The target was 8-oxo-dGTP pyrophosphatase MutT (NUDIX family), from Actinomycetes.

Target sequence: MTETPTDETPTELRTAVRVLPIDGDGRVLLLHGFDPARPAEPYWFTVGGGLEPGETPAEAAVRELAEEVGLAATPDRLVGPLAEATIEFWFDSVRYLQQQTYYAVRVAPDPITFAGQDAIEHASIDAYAWFSAAELAGTTDPVYPDDLADLLARAVAALA

Starting nanobody sequence: QVQLQESGGGSVQAGGSLRLSCVASGSTFRIDAMDWYRQAPGKQRELVAGILSNGKTNYGDFVKGRFTISRDNAKNTVYLQMDSLKPEDTAVYYCAAKEYFFPYGSDRYWGHGTQVTVSS

All structures and effects on binding described here were computed predictions, plausible but never measured.

The first mutant was G50→L + K56→Q, in the binder's CDR2. G50 had grazed target A119, and K56 had made no lasting contact. Predicted binding dropped steeply against the starting design, which remained the reference. The mutant could not be placed reliably on the target. Leucine may have lacked room beside A119, although the two mutations were not tested apart.

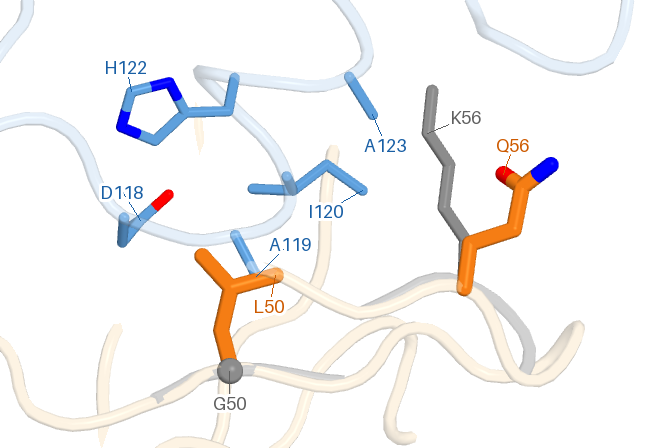
G50→L + K56→Q laid onto the reference pose near target D118, A119 and H122, with old side chains gray, new ones orange and target residues blue. Each close-up shows one of several predicted models, with close polar atoms joined by dashes; only those that persist from model to model count as bonds in the text.

In D35→K + L52→W, the binder gave up an aspartate that hydrogen-bonded to the backbone of target A119, close to the like-charged D118, and a leucine that rested against A119 and I120. This mutant was expected to grip the target far worse. No dependable pose emerged. Lysine could in principle have complemented D118, but its length or the bulk of tryptophan may have disrupted the fit.

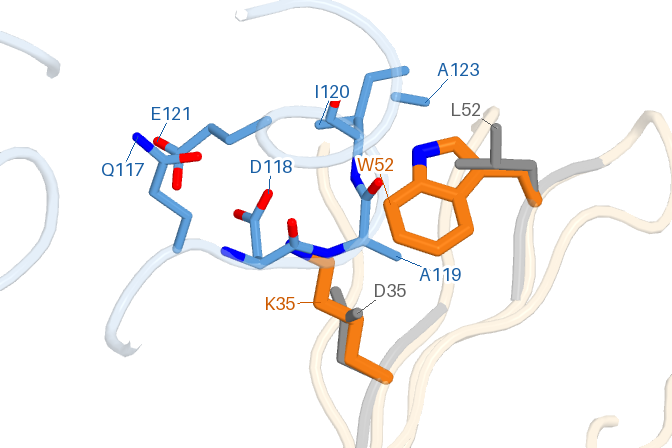
D35→K + L52→W laid onto the reference pose near target D118, A119 and I120.

Next came Y100→E + F101→Y, in CDR3. Y100 had touched target I120, while F101 had nestled among target R14, F89, F91 and Y96. Relative to the reference, modelled affinity was lowered, and the binding mode became uncertain. Both mutations added polarity against largely nonpolar partners, which probably made burial more costly.

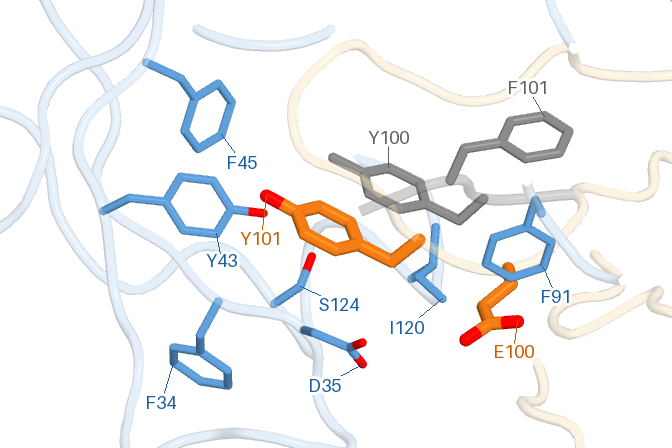
Y100→E + F101→Y overlaid on the reference pose, with target Y43, F91 and I120.

R30→L + G50→F replaced a CDR1 arginine that lay against target F91 and formed a salt bridge with D92, along with the glycine beside target A119. Affinity was estimated to be far lower than that of the reference. With no trustworthy pose the cause stayed open, but a second loss on enlarging binder position 50 suggested crowding.

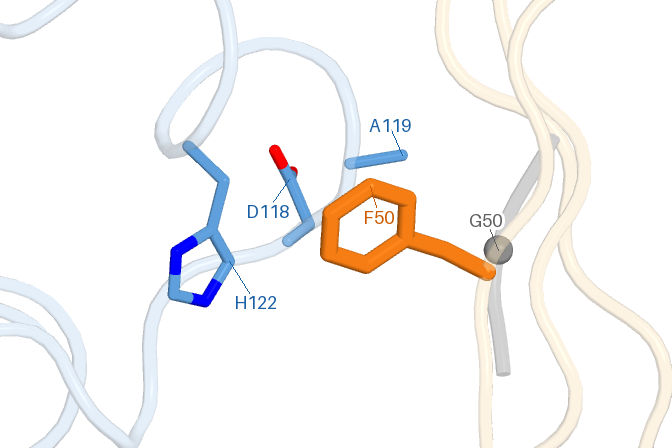
G50→F beside target D118, A119 and H122.

R30→K + G105→A altered the same arginine and a CDR3 glycine that had brushed target R14 and R18. The computed hold on the target was much looser, and new contacts could not be assigned. Lysine preserved the charge, so one possibility was that even a methyl group at position 105 strained the loop.

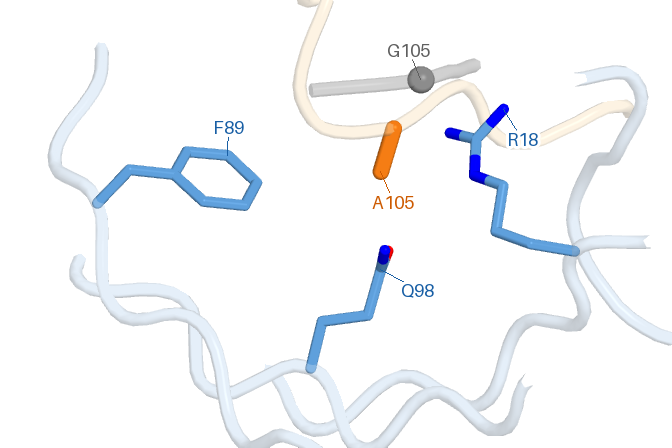
G105→A near target R18, F89 and Q98.

E99→A + R108→P also lay in CDR3. E99 had no regular partner on the target, whereas R108 had formed salt bridges with target E52 and E67, despite the nearby R63. The mutant was predicted to bind less tightly than the reference. Its pose was unresolved, but proline could supply neither salt bridge and may also have distorted the backbone.

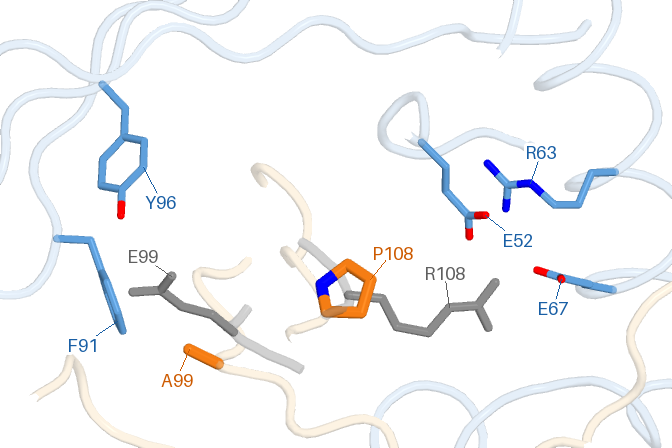
E99→A + R108→P with target E52, R63, E67 and F91.

D35→R + F102→K changed the binder aspartate near target D118 and A119, and a CDR3 ring that had contacted target F34, D35, P36, I120 and S124. Binding fell sharply in the prediction, which offered no convincing pose. A long cation at binder position 35 had again accompanied a loss, though placing lysine among nonpolar groups could equally have been responsible.

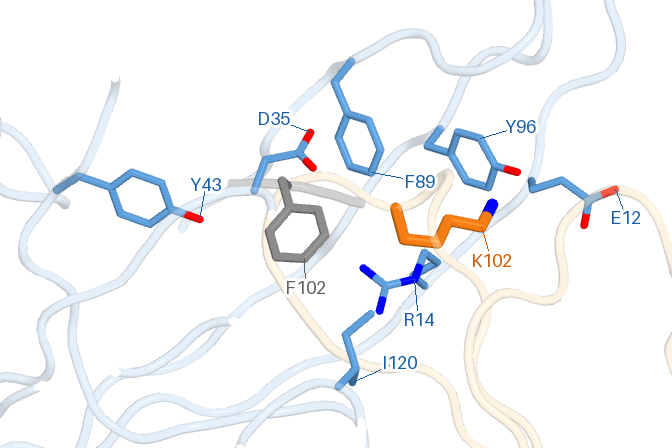
F102→K superimposed on the reference pose near target D35, Y43 and I120.

Y100→F + Y104→P exchanged two CDR3 tyrosines. Y100 had leaned on target I120; Y104 had packed against target I87 and F89 while its backbone hydrogen-bonded to R18 and Q98. The modelled grip was far worse, and the geometry could not be trusted. Proline was the likelier culprit, since it removed both an aromatic ring and a backbone NH, whereas phenylalanine removed only a hydroxyl.

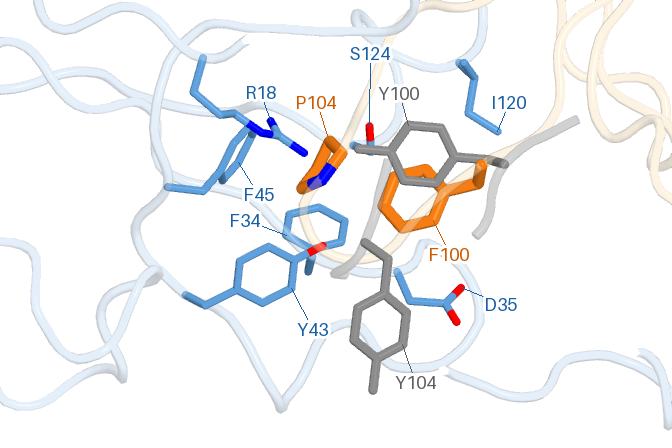
Y100→F + Y104→P laid onto the reference pose, with target R18, F45 and I120.

In R30→W + G50→W, tryptophans replaced the arginine at target F91 and D92 and the glycine at target A119. Relative to the reference, predicted affinity was greatly lowered, again without a reliable pose. Leucine, phenylalanine and tryptophan at binder position 50 had all fared badly, each with a different companion mutation, which strengthened the inference that space there was scarce.

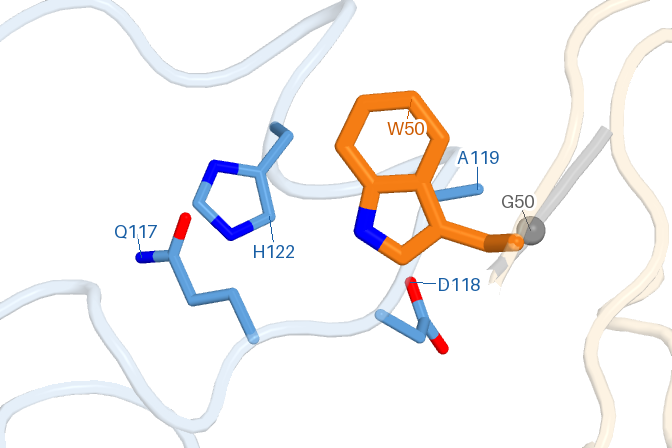
G50→W beside target Q117, D118, A119 and H122.

K56→R + Y100→F involved the CDR2 lysine that lacked a steady contact and the tyrosine on target I120. Affinity was estimated to be higher than that of the reference, and this mutant became the new reference. R56 reached target A123, while F100 spread across target D35, P36, I120 and S124. Binder F102 left the last three of these and gained target G33, Y43 and F45. Losing the hydroxyl plausibly let the ring at position 100 settle into this patch, though R56 may have shared the credit. The result also pointed to proline as the cause of the earlier loss with Y100→F.

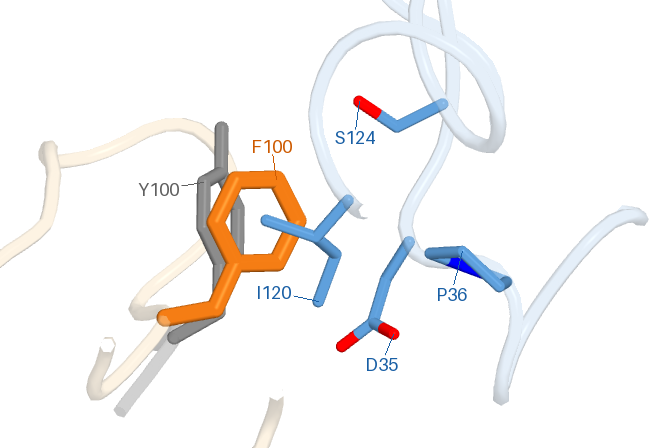
Y100→F with target D35, P36, I120 and S124.

A33→M + S106→N was made on that background. A33, in CDR1, had touched target I120, and S106, in CDR3, had made backbone hydrogen bonds with target R14 and G50. The expected hold was much looser, and no clear pose was found. Both positions may have sat too close to the target to accept larger side chains.

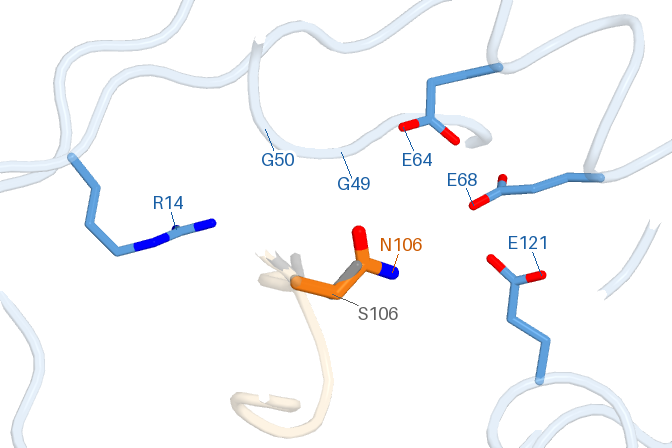
S106→N overlaid on the reference pose near target R14, G49 and G50.

Y104→G + S106→T altered the same serine and the tyrosine that, besides making its backbone bonds, lay against target I87, F89 and Y144. The mutant was computed to bind far less tightly than the reference. Its contacts were uncertain, but glycine, like proline before it, lacked the ring that probably anchored this stretch. Threonine's branching may have added to the loss.

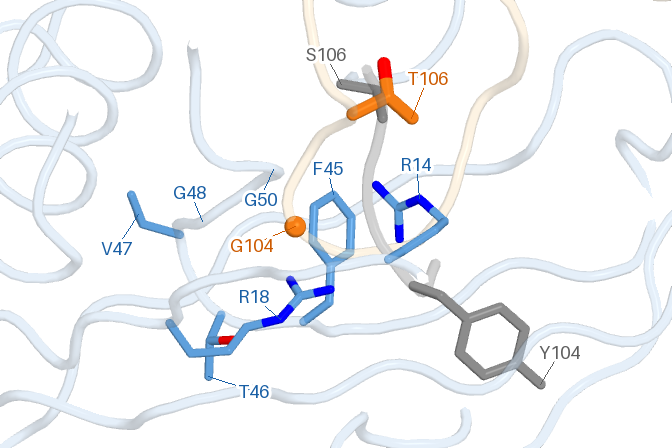
Y104→G + S106→T superimposed on the reference pose near target R14, R18 and G50.

D35→H + F102→L replaced the binder aspartate near target D118 and A119, and the ring that now met target G33, F34, D35, Y43 and F45. Predicted binding dropped. H35 kept the hydrogen bond to A119 and rested against D118, while L102 touched F34, Y43 and F45 and made a backbone hydrogen bond to Y43. Elsewhere, binder D32 gained target I120 and binder Y104 lost target Y144. These contacts did not clearly explain the decline, which came despite relief of an apparent charge repulsion.

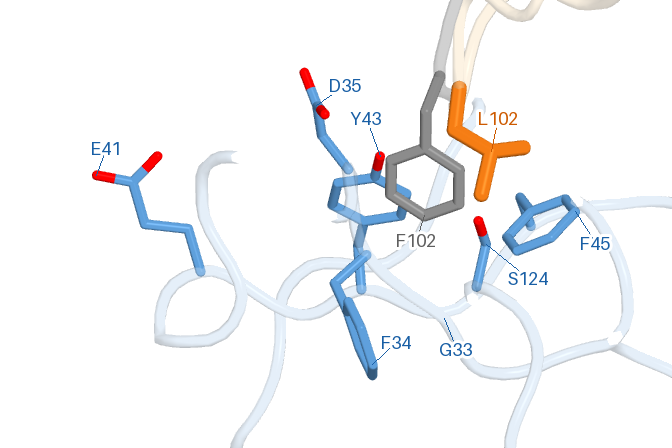
F102→L among target F34, D35, Y43 and F45.

R30→G + F102→G removed two binder side chains: the arginine at target F91 and D92, and the ring on the patch around target F34, Y43 and F45. This mutant was predicted to grip the target better, and it became the reference. G30 made no persistent contact, and G102 only skimmed target Y43 and F91. Binder Y104 gained a backbone hydrogen bond to target R14, while binder A33 and K98 lost their packing against target I120 and D118, respectively. Glycine may have let CDR3 seat more comfortably, but neither mutation was isolated. The salt bridge from R30 appeared dispensable, shifting suspicion for earlier losses toward binder positions 50 and 105.

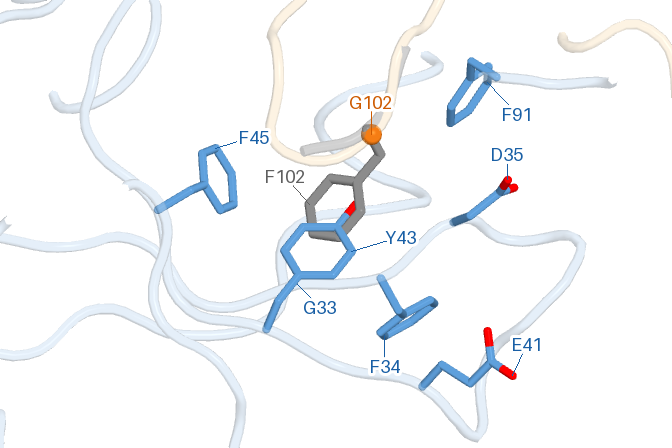
F102→G near target F34, Y43, F45 and F91.

F100→I + F101→Y changed the binder ring on target D35, P36, I120 and S124 and its neighbour on target R14, F89, F91 and Y96. Relative to the reference, computed affinity was greatly lowered. The pose shifted: I100 retained only I120, and Y101 lost R14. Backbone hydrogen bonds from binder Y104 to target R14 and from binder S106 to target G50 also disappeared. Isoleucine probably could not span the patch as a flat ring had, although tyrosine at position 101 had now featured in both losing mutants that altered that site.

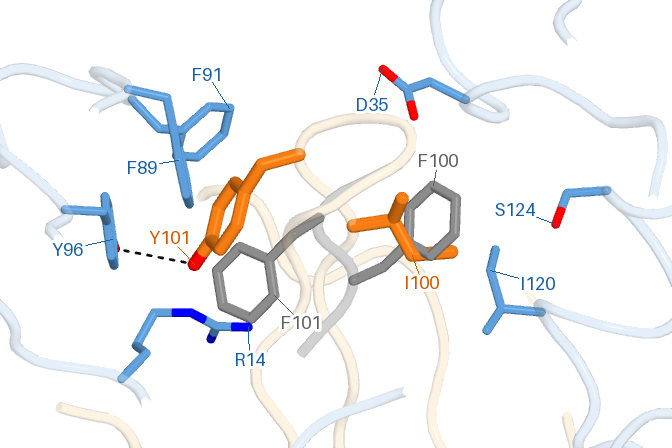
F100→I + F101→Y with target R14, F89, F91, Y96 and I120.

The best design carried R30→G + K56→R + Y100→F + F102→G. It had a confidently modelled interface and was predicted to bind far better than the starting nanobody.

Final sequence: QVQLQESGGGSVQAGGSLRLSCVASGSTFGIDAMDWYRQAPGKQRELVAGILSNGRTNYGDFVKGRFTISRDNAKNTVYLQMDSLKPEDTAVYYCAAKEFFGPYGSDRYWGHGTQVTVSS

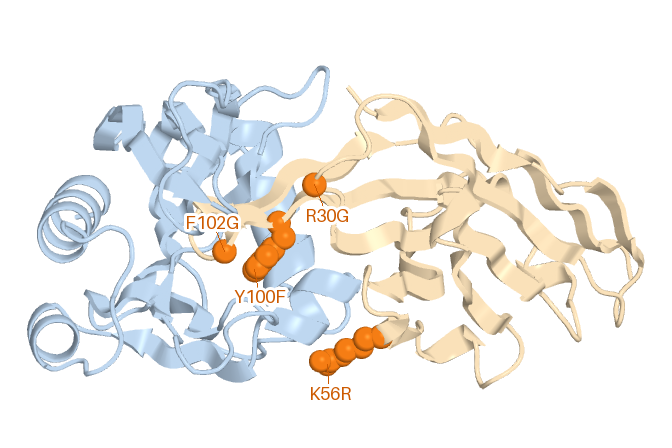
The final complex, with the target pale blue, the binder pale orange and the side chains that differ from the start as orange spheres.

The predictions favored a binder whose CDR3 presented three aromatic rings: F100 against target P36 and I120, F101 among target F89, F91 and Y96, and Y104 against target I87, F89 and Y144. Backbone hydrogen bonds from binder P103, Y104 and S106 secured the loop. Complementary charges flanked it, pairing binder K98 with target D118 and E121, binder D107 with target R14, and binder R108 with target E52 and E67, though of these only R108 was mutated. In CDR2, L52, R56 and N58 covered the target helix from A119 to A123.

The favored binder also had glycine at positions 30 and 102, stayed small at 33, 50, 105 and 106, and kept its D35 despite the neighbouring like charge. The changes to avoid, all inferred from paired mutations, were bulk at those small positions, lysine, arginine or histidine at 35, loss of the ring at 100 or 104, a hydroxyl at 101, and proline at 104 or 108.